The target is a VOC family protein from Limosilactobacillus.

Target sequence: MRMRRLDDITIFVRDLEKSRLFYHELFDMPIIDDQSAADLVTVRCGHQLIRLRAADEAHQSMIGKAAFSMVARDSMHDIVHHFISYEVDVKEQPHQANGAEGAMEEIKIADPDNNTINVVVYQNK

Starting nanobody, numbered sequentially along the chain: DVQLVESGGGLVQPGGSLRLSCAYSGSISRYFIMDWYRQAPGKERELVAGIVIFYGGSADSTNYADSVKGRFTISRDSAKNTVYLQMNSLKPEDTAVYYCNAIFYQDGRFLNYWGQGTQVTVSS

Folding the sequences together gives this model.
């Protein structure tokens, strides 16, 4: 058996509406399934999905424990300006790293539950 | 705290050249952005050129407004903590006050700093 790609990730959140607005508005991610009455909202990131799930009692310890990277088409210059406009909490300023497609720049930010999101840009690809 | 000092503005004929300088001082981060903006009378301030500076990292990344591509070049001299805007083939429509802008990372966030501006006038 050979896996081809990630299909989705699930993030447990404290406040579903706050997280929905964060991912939808900051990253311009379309909401493709809004089941807020069932504590679940799904947004699209390219060919993958992000499932935002309001944490029940059994999953409270999962809040704020996620870390993942997402690739932006924008320049890091424009990303920094965008984060200033949205008053984004920046955990680590832009720096060089190596990702799935080789050398990249990344900036580490916090989402509403203090999950670490790496926003990454591949230069000259 | 960061301070910016612009210089190099003046009066020049169409087709002429000028080089603007922005000297920066104070606490600086390893990654920061230096932009040149301009504002003509009665118009909104617009981005002209930007440079991303990463000490100990990759080569500098530059960007330009479409109206100045091929005519203006942004560069830096790290030994002098100075960013330059070389402006060639100047046109009357380039007449504006030119502002240096810096974005530095401090205490978990990015902060904006602005210079006082330098006048560029392109006229016969």
């Amino acid at each position: 058996m050979r896996m081809r790609r990630l299909d989705d990730i699930t993030i447990f959140v404290r406040d579903l509406e706050k997280s929905r607005l964060f991912y939808h508005e900051l990253f311009d991610m379309p909401i493709i399934d809004d089941q807020s009455a069932a504590d679940l909202v799904t947004v699209r990131c390219g060919h993958q999905l992000i499932r935002l799930r309001a944490a029940d009692e059994a999953h409270q310890s999962m809040i704020g424990k996620a870390a993942f990277s997402m690739v932006a088409r924008d320049s890091m210059h424009d990303i920094v300006h965008h984060f200033i406009s949205y008053e984004v909490d920046v955990k680590e300023q832009p720096h060089q790293a190596n990702g799935a497609e080789g050398a990249m720049e990344e900036i580490k930010i916090a989402d509403p539950d203090n999950n670490t999101i790496n926003v990454v840009v591949y230069q000259n690809k | 705290d960061v301070q910016l000092v612009e210089s190099g503005g003046g009066l020049v004929q169409p087709g002429g050249s000028l080089r603007l300088s922005c000297a920066y001082s104070g606490s600086i981060s390893r990654y920061f952005i230096m932009d040149w903006y301009r504002q003509a009378p009665g118009k909104e301030r617009e981005l002209v050129a930007g440079i991303v500076i990463f000490y100990g990292g990759s080569a500098d990344s530059t960007n330009y407004a479409d109206s100045v591509k091929g005519r203006f070049t942004i560069s830096r001299d790290s030994a002098k903590n100075t960013v330059y805007l070389q402006m060639n083939s100047l046109k009357p429509e380039d007449t504006a006050v030119y502002y240096c802008n810096a974005i530095f990372y401090q205490d978990g966030r990015f902060l904006n700093y602005w210079g006082q501006g330098t006048q560029v006038t392109v006229s016969s």

All structures and outcomes here come from computational prediction, not measurement.

If the binder carried Ser29Leu and Gly108Ser, would it bind more strongly than the parent, the best design so far?

Prediction: No, binding stays about the same. Position 29 in CDR1 loses a marginal contact with target Gln93, and position 108 in CDR3 loses its backbone hydrogen bond to target Val90. Neither loss seems costly, and the starting design remains the parent.

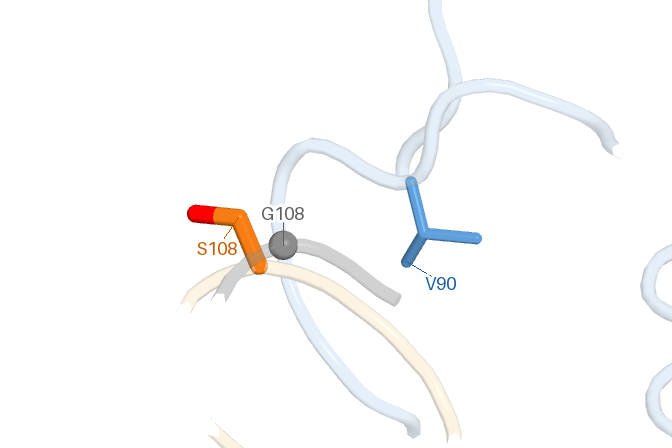
Gly108Ser beside target Val90, with the old side chain gray, the new one orange and target residues blue. These views use one predicted model apiece and draw its polar contacts as dashes; the text follows the consensus of the predictions, so the two can differ.

Might a candidate with Arg30Ser and Phe110Leu bind more poorly?

Prediction: No, it should bind better, and it becomes the parent. In CDR1, Ser30 hydrogen-bonds to target Gln93, which arginine only grazed. In CDR3, Leu110 gives up phenylalanine's contacts with target Pro94 and Ile107 but keeps Val80, Ile84 and Val90, a hydrophobic patch suited to an aliphatic side chain. Either edit could explain the gain.

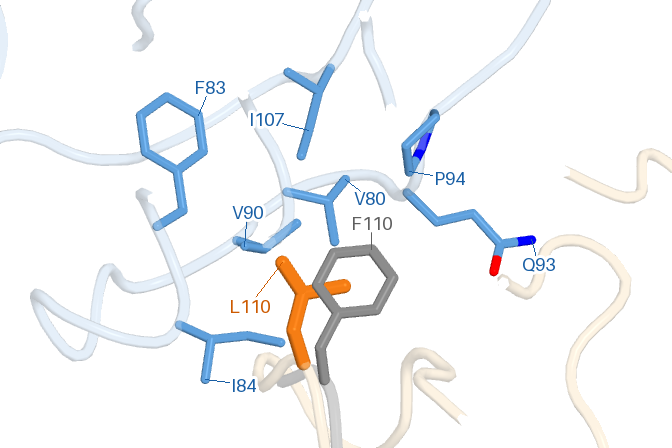
Phe110Leu among target Val80, Ile84, Val90, Pro94 and Ile107.

Do Ile33Met and Leu110His undermine what the parent does well?

Prediction: Yes, severely, and both are discarded. The parent's Ile33, in CDR1, rests on target His77 and Val80, while Leu110 covers the hydrophobic patch. The candidate has no reliable modelled placement, so its contacts are unknown. Polar histidine may suit that patch poorly, though methionine could also be responsible.

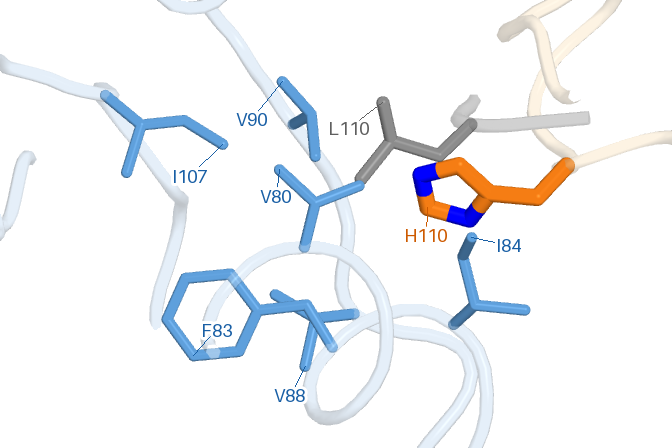
Leu110His with target Val80, Ile84 and Val90.

What verdict describes the effect of Phe32Val and Tyr105Leu on binding?

Prediction: Improvement. It is large, and this candidate becomes the parent. Val32 in CDR1 packs against target Val80 and Pro94, where phenylalanine made no stable contact. Leu105 in CDR3 loses tyrosine's hydrogen bond to the target Val90 backbone but still contacts Val90 and Gln93.

Nearby, binder Tyr31 lets go of target Val80, Gln93 and Pro94, while the backbones of binder Ser29 and Tyr55 gain hydrogen bonds to Gln93 and Pro94, respectively. The two smaller side chains may let the loops settle more snugly.

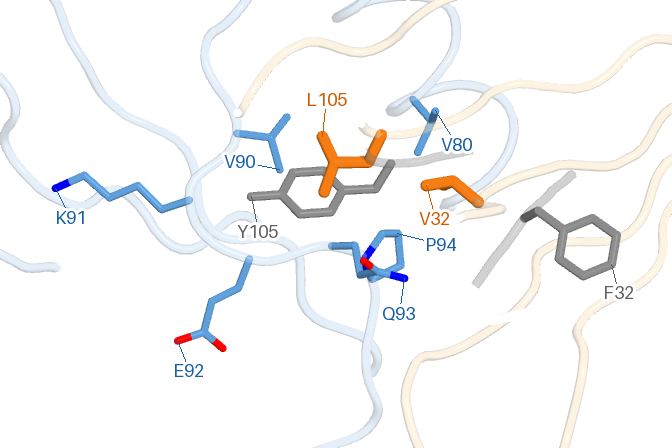
Phe32Val and Tyr105Leu near target Val80, Val90, Gln93 and Pro94.

After Ile33Thr and Asp35Gln, how well does the nanobody bind?

Prediction: Probably far less well, so the parent stays. Thr33 keeps isoleucine's contacts and adds a hydrogen bond to target His81. Gln35, also in CDR1, retains aspartate's hydrogen bonds to target His77 and His81 and adds packing on His81. These contacts do not explain the decline, though burying polar threonine or fitting in longer glutamine may be costly.

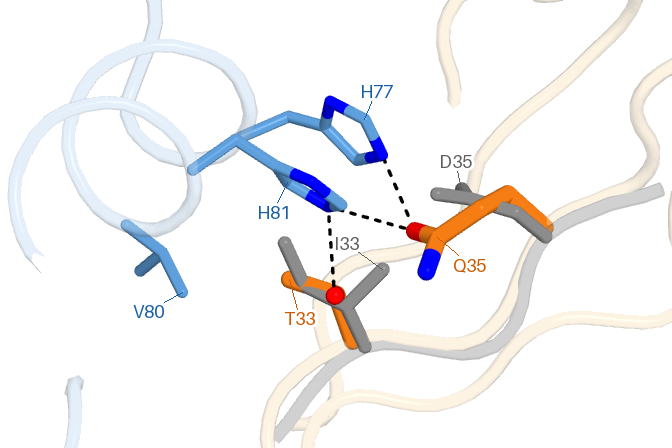
Ile33Thr and Asp35Gln facing target His77, Val80 and His81.

If the binder carried Asp35Asn and Gly108Ser, would binding strengthen?

Prediction: No, it stays about the same, and neither edit is kept. Asn35 matches aspartate's size and preserves the hydrogen bonds to both target histidines, suggesting that negative charge is dispensable here. This time Ser108 retains the backbone bond to target Val90.

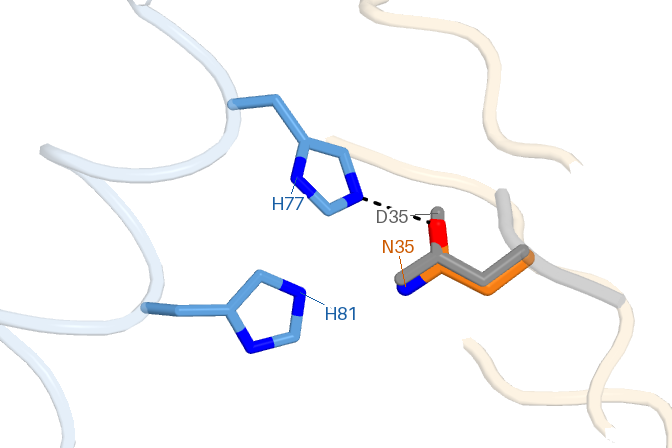
Asp35Asn with target His77 and His81.

Might Tyr31Ile with Asn112Met weaken binding?

Prediction: No, binding should improve, and both edits carry forward. Ile31 in CDR1 only brushes target Gln93, as tyrosine did. Met112 in CDR3 takes over asparagine's contact with target Ile84, and binder Ser58 picks up target Gln96. Nonpolar methionine is plausibly a better partner for isoleucine, but the pairing leaves the credit uncertain.

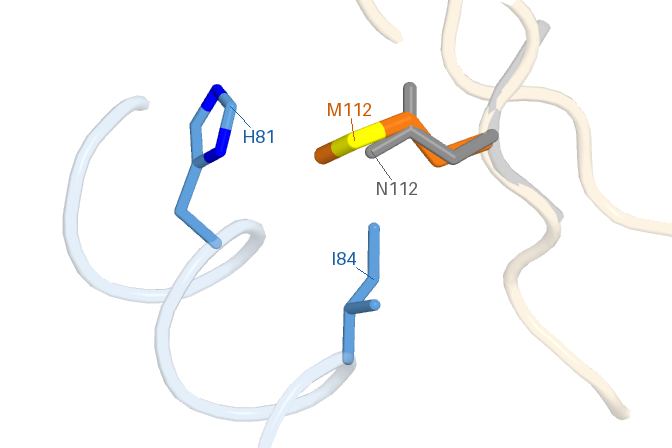
Asn112Met near target His81 and Ile84.

Do Ile33Thr and Val52Ile undermine the parent's binding?

Prediction: Yes, they weaken it and are dropped. Ile52 in CDR2 adds target Met76 to valine's contact with His77, but Thr33 only skims target His77 and Val80, where isoleucine packed. Both candidates with Thr33 decline, hinting that this position prefers a nonpolar side chain like isoleucine.

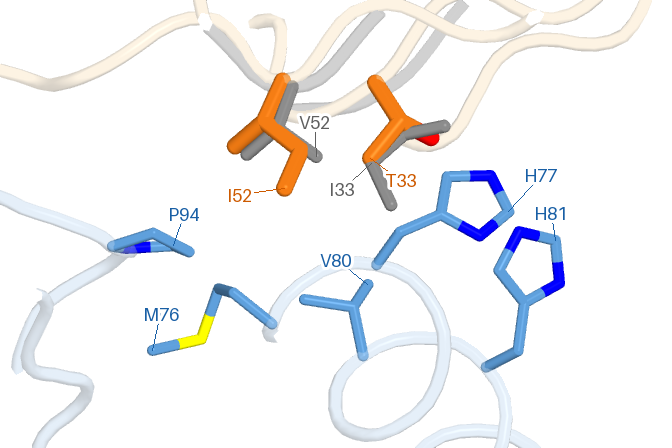
Ile33Thr and Val52Ile near target Met76, His77 and Val80.

What do Asp35Glu and Leu110Trp do to binding?

Prediction: Decline. The parent is retained. Glu35 still bonds to both target histidines and Trp110 still covers the hydrophobic patch, but binder Val32 loses target Val80, and binder Tyr55 loses its backbone bond to target Pro94. The larger side chains may push neighbouring loops out of position.

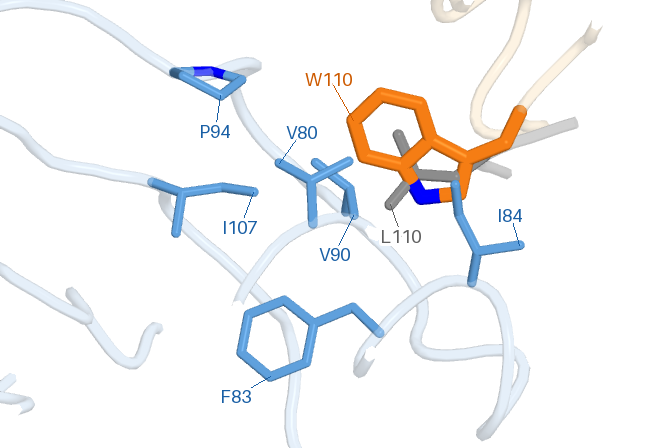
Leu110Trp among target Val80, Ile84 and Val90.

After Ser58Leu and Gly108Asn, how well does the nanobody bind?

Prediction: Probably about as well as before, so the parent stands. Leu58 in CDR2 lies against target Gln96, as serine did. Asn108 keeps the backbone bond to target Val90 and adds packing there, to no evident benefit.

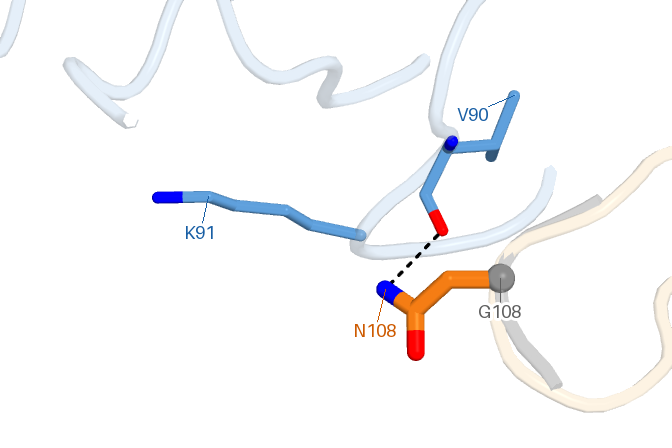
Gly108Asn beside target Val90 and Lys91.

If the binder carried Gly108Gln and Leu110Ile, would binding get stronger?

Prediction: No, it weakens instead, and both are set aside. Gln108 preserves the backbone bond and packs on target Val90. Ile110 keeps target Ile84 and Val90 but trades Val80 for Phe83. Since position 108 has tolerated other edits, isoleucine is the likelier cause: it branches closer to the backbone than leucine and may fit differently.

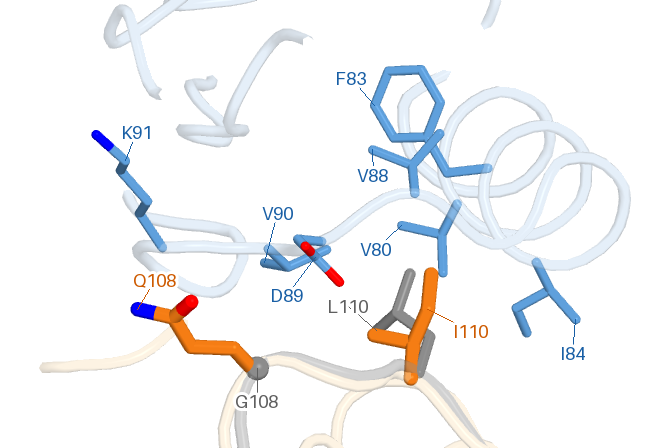
Gly108Gln and Leu110Ile near target Val80, Phe83, Ile84 and Val90.

Might Ile103Ala with Leu105Phe give poorer binding?

Prediction: No, binding should be similar, and the parent is unchanged. In CDR3, Ala103 loses most of isoleucine's contact with target Val80, His81 and Ile84, while Phe105 meets target Val90 and Gln93 as leucine did. Either the lost packing matters little or the larger ring compensates.

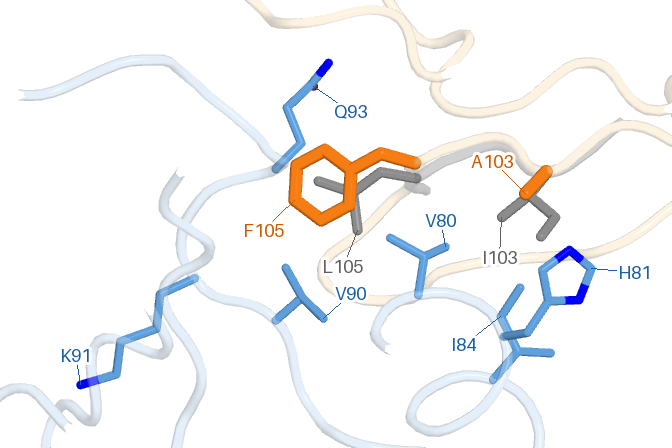
Ile103Ala and Leu105Phe with target Val80, His81, Ile84, Val90 and Gln93.

Do Ala59Ile and Gly108Phe undermine the parent?

Prediction: No, the candidate keeps pace without replacing it. Position 59 in CDR2 remains at the fringe of target Gln96. Phe108 adds packing on target Val90 and Lys91 and keeps the backbone bond, which needs no particular side chain.

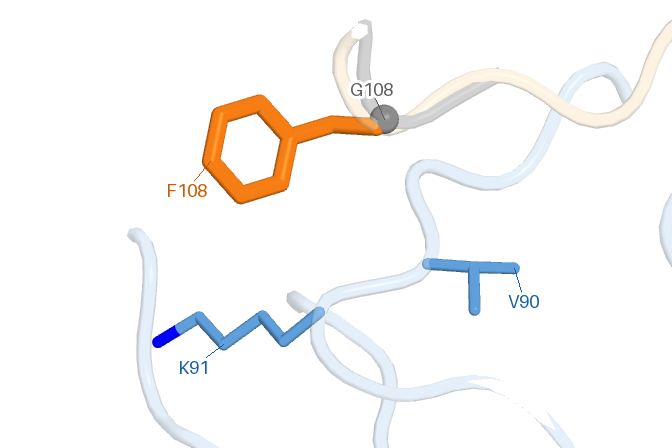
Gly108Phe beside target Val90 and Lys91.

Which word sums up the effect of Arg109Gly and Leu110Tyr?

Prediction: Decline. It is steep, and neither edit is kept. Glycine removes the salt bridge from CDR3's Arg109 to target Asp89, along with its hydrogen bond to the target Glu87 backbone. Tyr110 holds only Ile84 of the hydrophobic patch, and binder Tyr55 loses its bond to target Pro94. Lost charge pairing and poorer packing could both contribute.

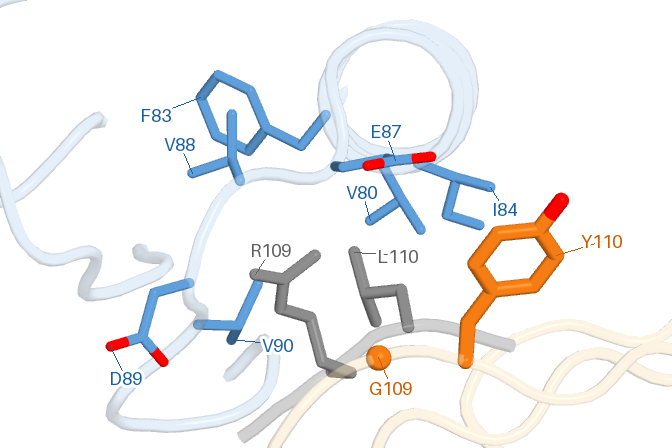
Arg109Gly and Leu110Tyr near target Ile84, Glu87, Asp89 and Val90.

After Leu105Met and Leu110Val, how well does the nanobody bind?

Prediction: Probably much less well, so the parent stays. Met105 preserves leucine's contacts with target Val90 and Gln93, but Val110 loses target Val80 and Val90, keeping only Ile84. Binder Val32 and Tyr55 again lose their holds on target Val80 and Pro94. Valine appears too short to span the patch.

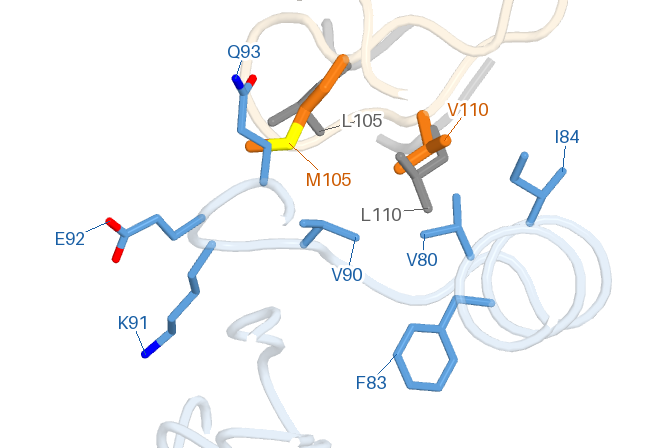
Leu105Met and Leu110Val near target Val80, Ile84, Val90 and Gln93.

If the binder carried Ser30Pro and Asn101Leu, would binding strengthen?

Prediction: No, it stays about the same, and the edits are not adopted. Pro30 packs against target Gln93, which this parent's serine only grazes, so serine's earlier hydrogen bond seems inessential by now. Position 101 in CDR3 makes only glancing contact with target His81 either way.

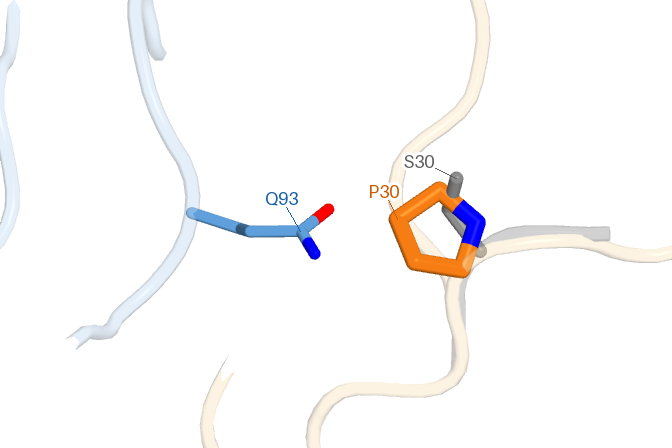
Ser30Pro beside target Gln93.

Might Asp35Ile with Leu110Lys bind more poorly?

Prediction: Yes, far poorer binding is expected, and the parent stays. No dependable bound arrangement emerges, so any explanation rests on chemistry. Isoleucine's side chain cannot replace Asp35's hydrogen bonds to the target histidines, and lysine would bring a charge to the hydrophobic patch that Leu110 covers.

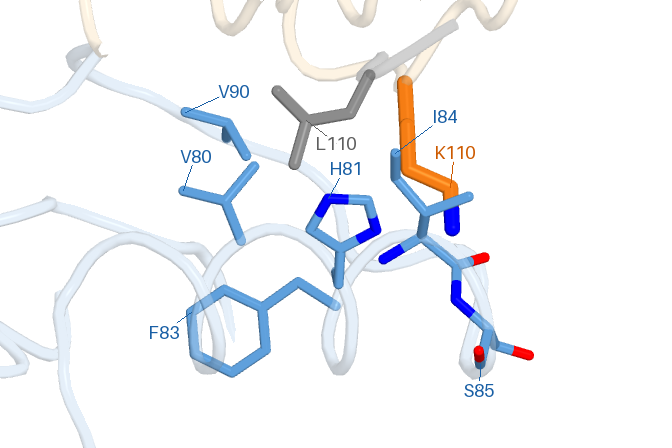
Leu110Lys, superimposed on the parent's pose, with target Val80, Ile84 and Val90.

The best design overall carries Arg30Ser, Tyr31Ile, Phe32Val, Tyr105Leu, Phe110Leu and Asn112Met. It has a confidently modelled interface and is predicted to bind far better than the starting nanobody.

Final sequence: DVQLVESGGGLVQPGGSLRLSCAYSGSISSIVIMDWYRQAPGKERELVAGIVIFYGGSADSTNYADSVKGRFTISRDSAKNTVYLQMNSLKPEDTAVYYCNAIFLQDGRLLMYWGQGTQVTVSS

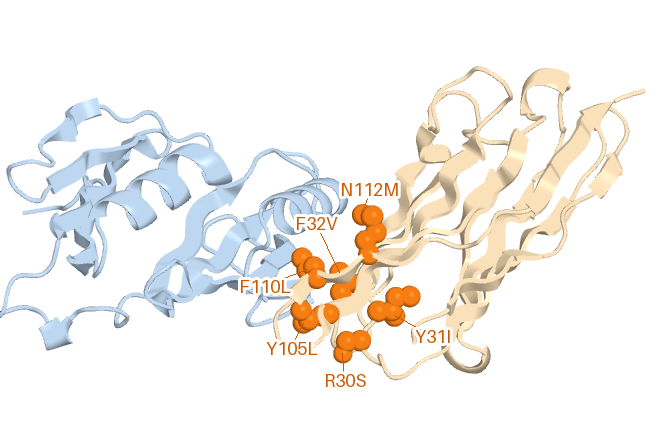
The final complex, with the target pale blue, the binder pale orange and side chains that differ from the start shown as orange spheres.

The predictions favor well-fitted nonpolar side chains over target Val80, Ile84, Val90 and Pro94: leucine at binder position 110, supported by Val32, Ile33, Leu105 (or phenylalanine) and Met112. They also favor a short hydrogen-bonding residue at 35, aspartate or asparagine, for target His77 and His81, and keeping Arg109 opposite target Asp89. Binder Tyr55's backbone bond to target Pro94 appears worth preserving, whereas extra bulk at binder positions 58, 59 and 108 brings no apparent gain.

Because the edits come in pairs, individual blame is inferred. Still, the predictions argue against threonine or methionine at binder position 33, longer or nonpolar residues at 35, and polar, charged, oversized or β-branched replacements for Leu110.